# Editing a nanobody against a DUF2508 family protein

The target is a DUF2508 family protein from Erysipelotrichales.

Target sequence: MVFFRKKKQVDLDELFKAKYKEINEIVASGQREMDLEIQISQFELAYHKYDELLELIDQGVDYDRHRFEMLKQDLKKKIDLLKGLNYED

Starting nanobody, numbered sequentially along the chain: QVQLQESGGGLVQPGGSLRLSCAASGFIFILYDMSWVRQAPGEGREWVSYILGLTSVAYYADSVKGRFTIARDNVKNTLYLLMDSLKSDDTAVYYCARLLRTPDDEFNEEDFDVWGQGTQVTVSS

This is the structural model for those sequences.
């Protein structure tokens, strides 16, 4: 059972790294985006994909959940700031 | 145009302190996470610390944790690195760098898109 558990952990770790890389690529694309609505949409996509990343941690990936919750929350604040620029009271 | 300008480096004795500054211009500072990266003579670049744009949550490399403090002033568009308890191993050129995406555990040059010219920190007895 030790080898089985070690293999499952390696598979989940690779999934986590791939998902995190995907999120980071979306964020980088949004950071370079000149169209505000497209930029917001890209950041929202990344924001929702953070839920998938957190679920991998909940399945047993050995990463600090708090770190990635803070990254997700910071992205949400960025989205809200950009939406405030797009919407005027 | 996007610019980062470091200052505050110098020669200091072991156990001493320095405060580095990085003036940012040409972009909306608060929308970007910011970082300090260092390069010792003859070695590759090593990220030191980064700080998130909106929440100002900070992260540190294990080698500097507890000794260095990263901070940002989003009104003045300035990034800081307060270095305490300096050791000879801290001798390096320190770069201010703008993050496109959050670094993982390993240095990846693709995470950064704008670099300052660097400021030399030398820790010598």
């Amino acid at each position: 059972m030790v080898f089985f558990r070690k293999k499952k952990q390696v598979d989940l770790d690779e999934l986590f790294k791939a998902k995190y890389k995907e999120i980071n690529e979306i964020v980088a694309s949004g950071q370079r985006e000149m169209d505000l609505e497209i930029q917001i949409s890209q950041f929202e996509l990344a924001y929702h994909k953070y839920d998938e990343l957190l679920e991998l941690i909940d399945q047993g990936v050995d990463y600090d959940r708090h770190r990635f919750e803070m990254l997700k929350q910071d992205l949400k604040k960025k989205i809200d700031l950009l939406k405030g620029l797009n919407y005027e009271d | 145009q996007v610019q980062l300008q470091e200052s505050g480096g110098g020669l200091v004795q072991p156990g001493g302190s320095l405060r580095l500054s990085c003036a940012a211009s040409g972009f909306i500072f608060i929308l970007y996470d910011m970082s300090w990266v260092r390069q010792a003579p003859g070695e590759g670049r090593e990220w030191v610390s980064y700080i998130l744009g909106l929440t100002s949550v900070a992260y540190y490399a294990d080698s500097v944790k507890g000794r260095f403090t990263i901070a940002r002033d989003n009104v003045k568009n300035t990034l800081y690195l307060l270095m305490d308890s300096l050791k000879s191993d801290d001798t390096a050129v320190y770069y201010c760098a703008r993050l496109l995406r959050t670094p993982d555990d390993e240095f990846n040059e693709e995470d950064f898109d704008v670099w300052g010219q660097g400021t030399q920190v030398t820790v010598s007895s």

All structures and outcomes here come from computational prediction, and none has been measured in an assay.

## Round 1: Tyr59Gln

Binder Tyr59, in CDR2, lies against target Arg67. The binder bearing Tyr59Gln is predicted to stick to the target far worse than the starting sequence, which remains the working design. The variant has no reliable pose from which to read contacts. Glutamine may be a poor substitute here for a flat ring beside arginine's charged group.

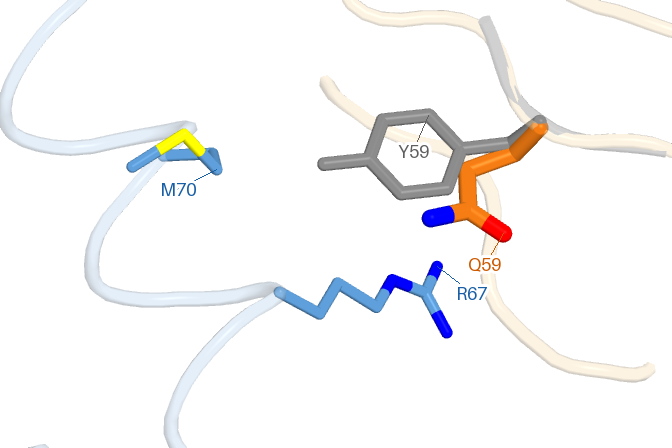
Tyr59Gln laid onto the earlier design's pose, with the old side chain in gray, the new one in orange and target Arg67 and Met70 in blue. Dashes in these pictures mark polar contacts in a single prediction; the discussion ignores those that don't recur across predictions.

## Round 2: Arg101Leu

In CDR3, binder Arg101 rests on target Asn24. Variant Arg101Leu behaves in the prediction as a severely compromised binder and is dropped. Its placement on the target is uncertain. One possibility is that a branched, oily side chain fits badly beside the polar asparagine.

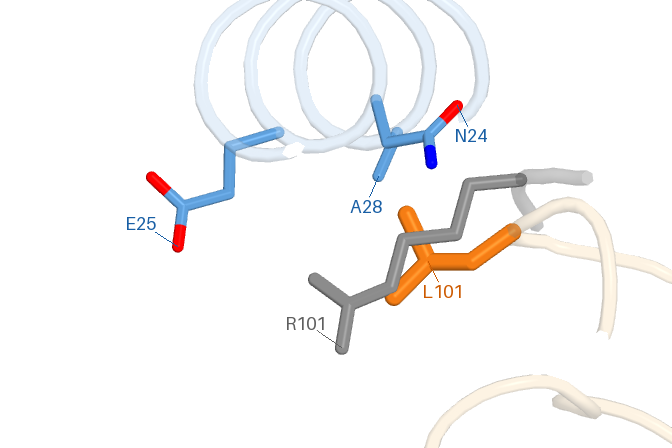
Arg101Leu beside target Asn24, Glu25 and Ala28.

## Round 3: Leu31Phe

Binder Leu31, in CDR1, touches target Leu82 and makes backbone hydrogen bonds to target Gln31 and Lys78. The computed effect of Leu31Phe is affinity-reducing, so leucine stays. No dependable pose emerges. Both residues are hydrophobic, which suggests that the trouble lies in the ring's size or shape.

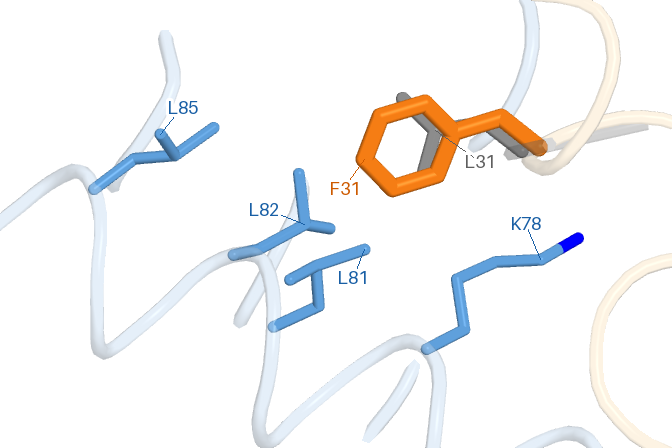
Leu31Phe with target Lys78, Leu81, Leu82 and Leu85.

## Round 4: Thr55Arg, Tyr59Gly and Pro103Asp

In CDR2, binder Thr55 hydrogen-bonds to target Asp74 through both backbone and side chain, and touches target Lys77. Binder Tyr59 leans on target Arg67, to which Pro103 of CDR3 makes a backbone hydrogen bond. Swap in Thr55Arg, Tyr59Gly and Pro103Asp, and the nanobody ends up a far weaker predicted binder. All three edits are discarded. The complex cannot be modelled with confidence, and the loss cannot be assigned to any one change.

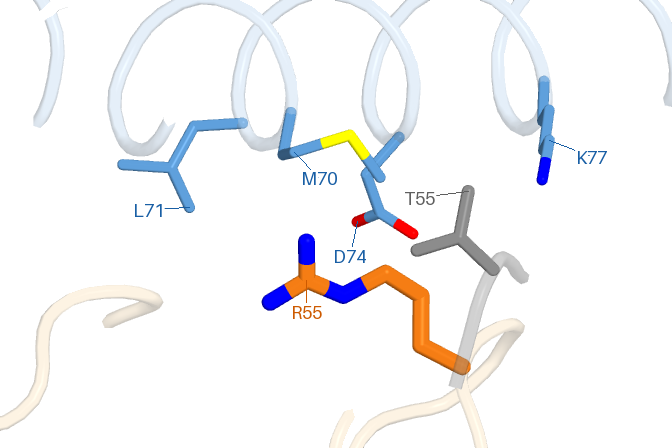
Thr55Arg with target Met70, Leu71, Asp74 and Lys77.

## Round 5: Pro103Met

Binder Pro103 meets the target through its backbone hydrogen bond to Arg67. With Pro103Met, the binder is expected to hold the target better than the working design, and the edit is carried forward.

Met103 keeps that bond and adds a second backbone bond, to target Tyr20, while binder Arg101 gains contact with target Ala28. The methionine side chain has no steady partner, so the benefit probably comes through the main chain. Replacing proline frees an amide hydrogen and can let a loop settle differently.

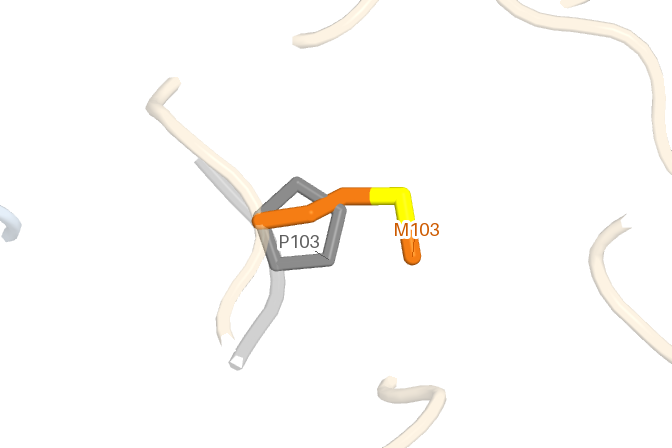
Pro103Met, with no target residue near enough to be drawn.

## Round 6: Tyr59Gln

Tyr59Gln is now made alongside Met103, in a binder whose Tyr59 still rests on target Arg67. The variant is modelled as a compromised binder and is not kept. Gln59 only grazes the arginine, and binder Tyr50 loses its hydrogen bond to it. In this design, the ring may hold the arginine where Tyr50 can reach it.

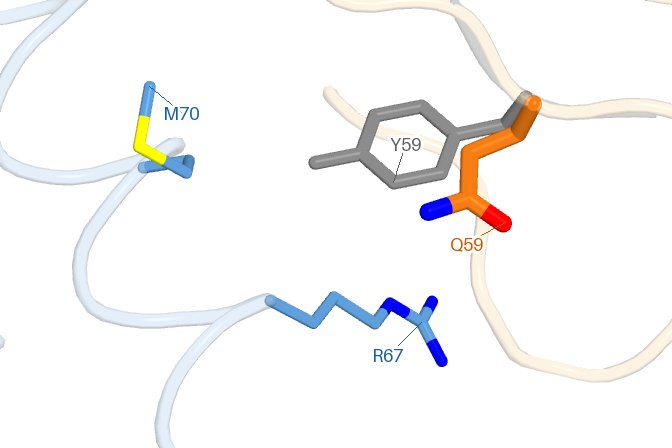
Tyr59Gln near target Arg67 and Met70.

## Round 7: Tyr59Asp

Tyr59Asp replaces the same binder ring, lying against target Arg67, with a short acidic side chain. The edit is predicted to reduce affinity and is set aside. Asp59 finds no lasting partner, and the bond from binder Tyr50 to target Arg67 disappears again, although binder Ile30 picks up target Leu81. Opposite charges could attract here, but aspartate seems too short to form the pair.

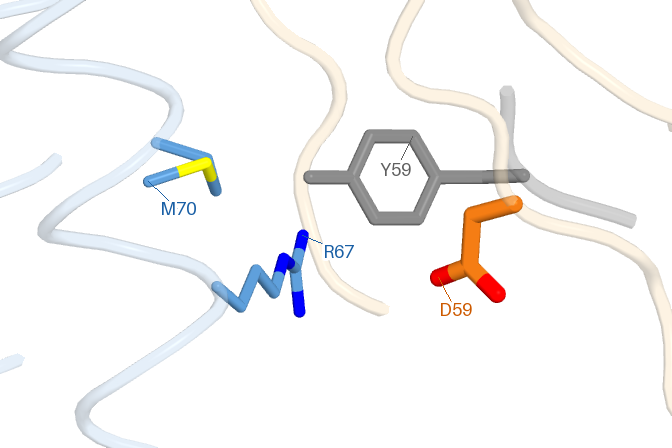
Tyr59Asp near target Arg67 and Met70.

## Round 8: Leu52Tyr

Binder Leu52, in CDR2, nestles against Leu71 and Asp74 on a target helix. Put in Leu52Tyr and predicted binding becomes much weaker, so leucine is retained. The variant cannot be placed reliably. A long aromatic side chain with a polar tip plausibly crowds a space that leucine fills well.

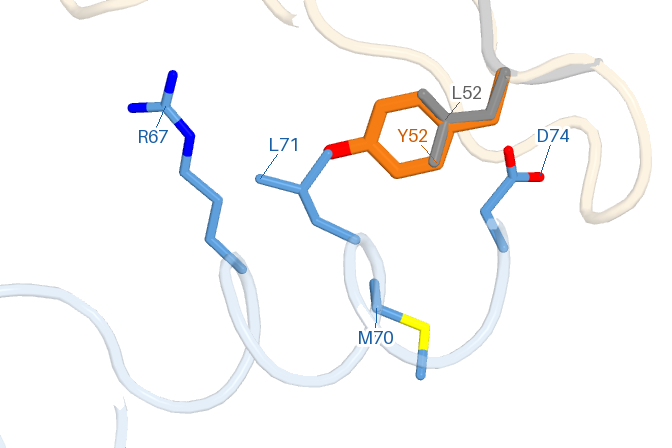
Leu52Tyr among target Arg67, Met70, Leu71 and Asp74.

## Round 9: Leu100Val

In CDR3, binder Leu100 sits against target Ala28 and Arg32. The binder carrying Leu100Val is computed to stick less well than the working design, and the edit is dropped. Val100 only brushes target Val27, Ala28, Gln31 and Arg32. Valine is one carbon shorter and apparently lacks the reach to pack firmly. A hydrogen bond gained from binder Tyr32 to the backbone of target Gln31 does not make up the difference.

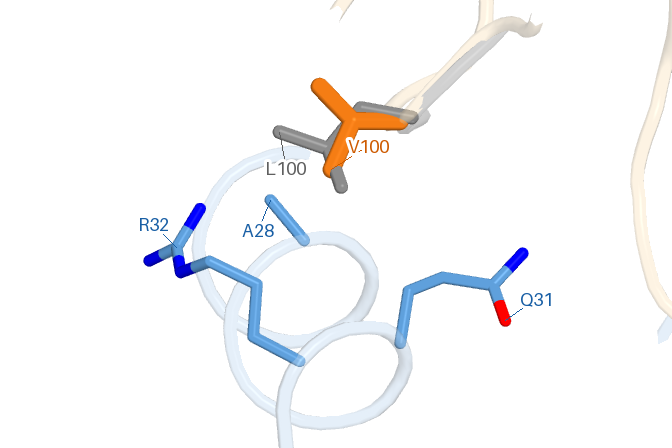
Leu100Val facing target Ala28, Gln31 and Arg32.

## Round 10: Leu54Arg

Binder Leu54, in CDR2, lies along target Lys77 and Lys78 and makes a backbone hydrogen bond to target Asp74. Variant Leu54Arg comes out of the prediction as a badly impaired binder and is discarded. There is no trustworthy pose to inspect, but a long, positively charged side chain beside two lysines is likely to be repelled.

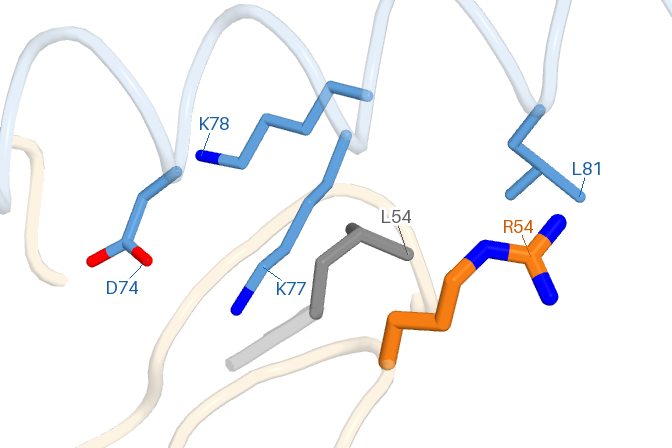
Leu54Arg with target Asp74, Lys77, Lys78 and Leu81.

## Round 11: Tyr59Thr, Met103Asp and Asp104Tyr

Binder Tyr59 contacts target Arg67. In CDR3, Met103 makes backbone bonds to target Tyr20 and Arg67, and Asp104 skims the same pair. Together, Tyr59Thr, Met103Asp and Asp104Tyr are predicted to be strongly affinity-reducing, and none is kept.

Tyr104 settles against the arginine, but Thr59 hardly reaches it, and Asp103 has neither backbone bond. Target Arg67 also loses its hydrogen bond with binder Tyr50 and its salt bridge with binder Asp105, while binder Thr102 leaves target Leu71. One new ring contact probably cannot repay so much disruption, though the edits' separate shares are unknown.

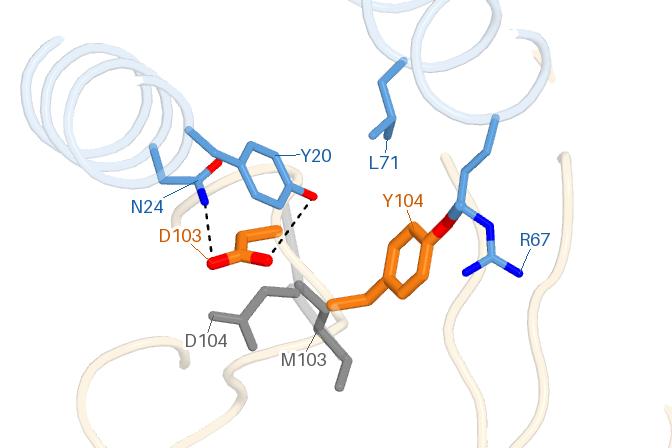
Asp104Tyr and Met103Asp with target Tyr20, Asn24, Arg67 and Leu71.

## Round 12: Leu54Val

Leu54Val shortens the binder side chain that rests on target Lys77 and Lys78, at a position with a backbone bond to target Asp74. Swap it in and the nanobody ends up a stronger predicted binder, becoming the working design.

Val54 keeps all of those contacts, and the changes appear in CDR1. Binder Ile30 takes over target Leu81 from binder Leu31, which trades its backbone bond to target Lys78 for packing against that residue. Binder Tyr32 gains a hydrogen bond to the backbone of target Gln31. A compact, uncharged side chain may suit the lysines' hydrocarbon stems while leaving the neighbouring loop room to settle.

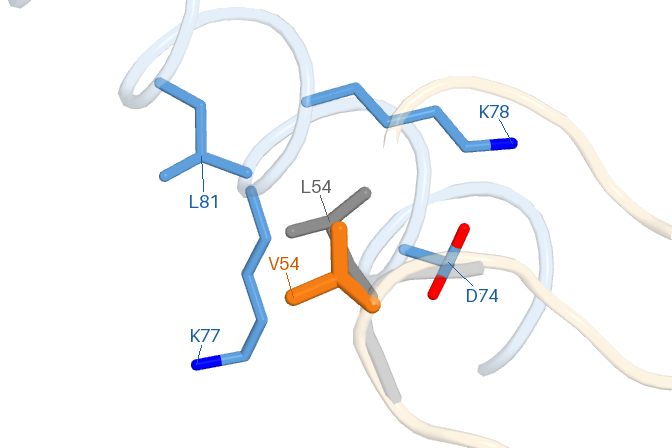
Leu54Val with target Asp74, Lys77, Lys78 and Leu81.

## Round 13: Arg101Gly

Binder Arg101 now touches target Asn24 and Ala28, and Arg101Gly removes its side chain altogether. The resulting binder is predicted to grip the target better than the working design, so Gly101 joins Val54 and Met103.

Gly101 makes a backbone hydrogen bond to target Gln31. Elsewhere, binder Leu52 reaches target Met70, binder Gly53 forms a backbone bond to target Asp74, and binder Asp105 meets target Tyr63. Leucine also removes the charge at 101 yet fares poorly, so the likelier advantage is glycine's small size and freedom to bend the main chain.

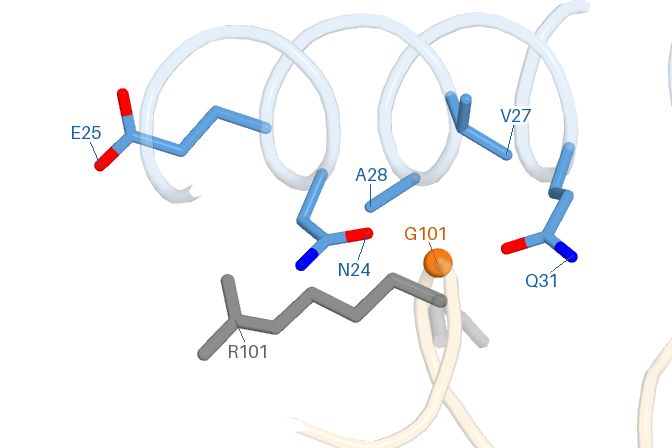
Arg101Gly beside target Asn24, Val27, Ala28 and Gln31.

## Round 14: Leu31Val, Leu52Asp and Val54Gly

Binder Leu31 lies against target Lys78 and Leu82, binder Leu52 against target Met70, Leu71 and Asp74, and binder Val54 against target Lys77 and Lys78. The variant with Leu31Val, Leu52Asp and Val54Gly is modelled as a severely compromised binder and is dropped. It yields no convincing pose. The set strips hydrophobic surface from three contacts and puts an acid near target Asp74, and any of these changes could contribute.

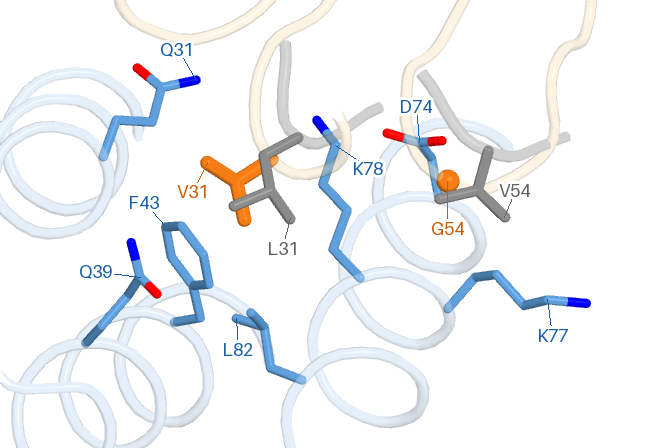
Leu31Val and Val54Gly with target residues including Gln31, Asp74, Lys77, Lys78 and Leu82.

## Round 15: Leu100Asp

In the working design, binder Leu100 covers target Ala28. Leu100Asp is computed to be sharply affinity-reducing, so leucine remains. The binder adopts a different pose, in which Asp100 forms salt bridges with target Lys17 and Lys21. A carboxylate is presumably ill suited to the small nonpolar patch at alanine, and the new ion pairs come at the cost of the original arrangement.

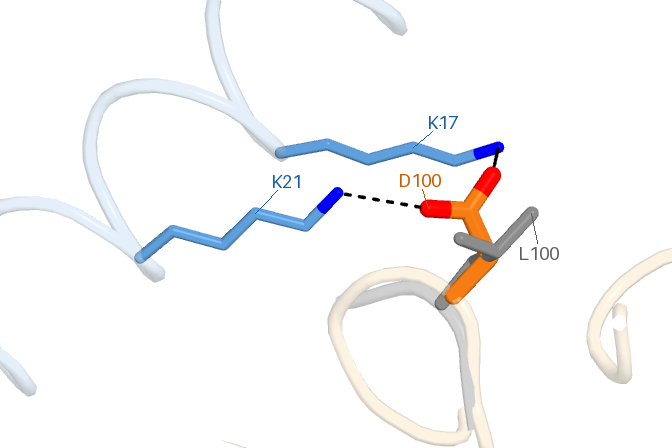
Leu100Asp with target Lys17 and Lys21, the old binder laid onto the new pose.

## Round 16: Thr55Ser, Asp105Gly and Glu109Asp

Binder Thr55 hydrogen-bonds to target Asp74 and presses against both it and target Lys77. In CDR3, Asp105 touches target Tyr63 and forms a salt bridge with target Arg67, while binder Glu109 has no consistent partner. Bring in Thr55Ser, Asp105Gly and Glu109Asp, and expected binding ends up far weaker. The working design is unchanged.

Ser55 preserves both hydrogen bonds but, lacking threonine's methyl group, loses the packing. Gly105 scarcely meets the arginine, and binder Val57 parts from target Met70. The lost packing and the lost salt bridge are both plausible causes, and this round cannot separate them.

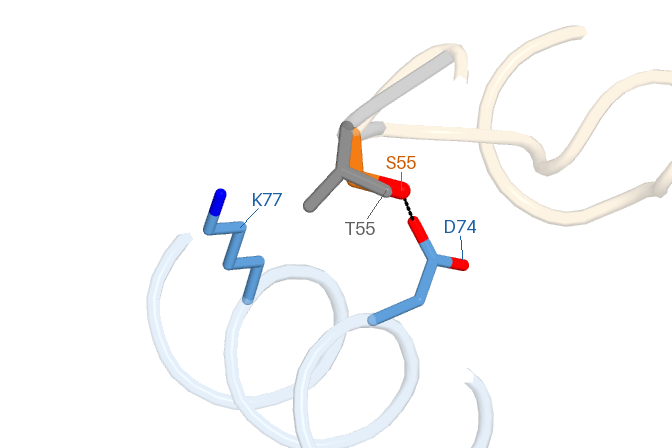
Thr55Ser beside target Asp74 and Lys77.

## Round 17: Ser56Gln, Tyr59Gln and Met103Pro

In CDR2, Ser56 lightly touches target Asp74, and binder Tyr59 rests on target Arg67. Binder Met103 makes backbone bonds to target Tyr20 and Arg67. The binder bearing Ser56Gln, Tyr59Gln and Met103Pro is predicted to stick better than the working design, and all three edits are kept.

Both glutamines make only glancing contact. Pro103 keeps the backbone bond to target Tyr20, gives up the one to Arg67 and lies against target Leu71. Binder Thr102 gains hydrogen bonds to target Tyr20 and Asn24, plus contact with target Val27. Against this, binder Tyr50 loses its bond to target Arg67, binder Gly53 loses its bond to target Asp74, and binder Leu52 leaves target Met70.

Tyr59Gln alone lowers predicted binding in rounds 1 and 6, and Met103Pro undoes the favourable edit of round 5. Perhaps, with Val54 and Gly101 present, proline seats CDR3 in a way that depends less on target Arg67. No variant isolates that effect, so the gain belongs to the combination.

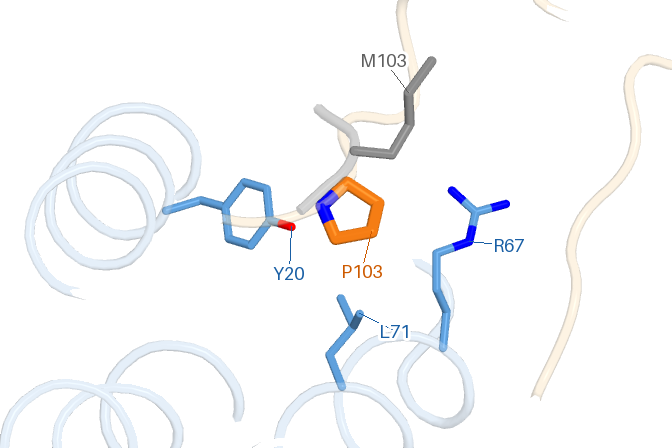
Met103Pro with target Tyr20, Arg67 and Leu71.

## The final design

The round 17 design is the best overall. It differs from the start by Leu54Val, Ser56Gln, Tyr59Gln and Arg101Gly, and is predicted to bind far better, with a confidently modelled interface.

Final sequence: QVQLQESGGGLVQPGGSLRLSCAASGFIFILYDMSWVRQAPGEGREWVSYILGVTQVAQYADSVKGRFTIARDNVKNTLYLLMDSLKSDDTAVYYCARLLGTPDDEFNEEDFDVWGQGTQVTVSS

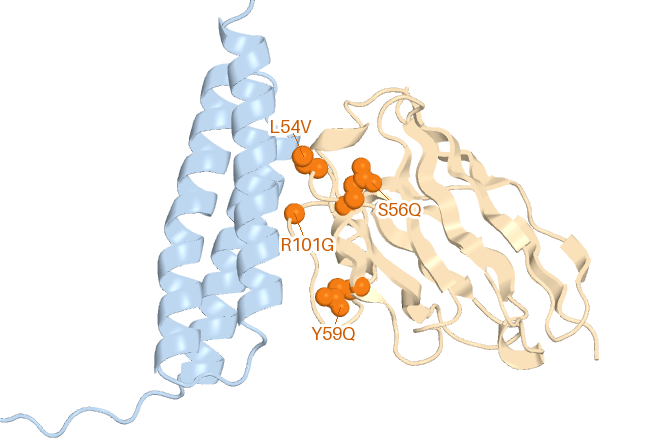
The whole final complex, with the target in pale blue, the binder in pale orange and the side chains that differ from the start as orange spheres.

## What this target wants from a binder

Along the target helix from Met70 to Leu82, the predictions favour modestly sized aliphatic side chains: binder Ile30, Leu31, Leu52, Val54 and Val57. Target Asp74 is the polar anchor, held by hydrogen bonds from binder Thr55 and the backbone at 54, while binder Asp33 pairs with target Lys78. The aromatic replacements tried at binder positions 31 and 52 are disfavoured, as is arginine at 54.

From target Tyr20 to Arg32, the predictions favour a close-fitting CDR3, with leucine at 100 for nonpolar reach, glycine at 101 and a hydrogen-bonding threonine at 102. Binder Leu31 and Tyr32 add bonds to target Gln31. Valine or aspartate at binder position 100 and leucine at 101 are best avoided.

Preferences at binder positions 59 and 103 appear to depend on the rest of the design. Tyrosine and methionine are favoured while the binder leans on target Arg67, whereas glutamine and proline serve in the final combination, so both positions are worth retesting whenever the nearby loops change.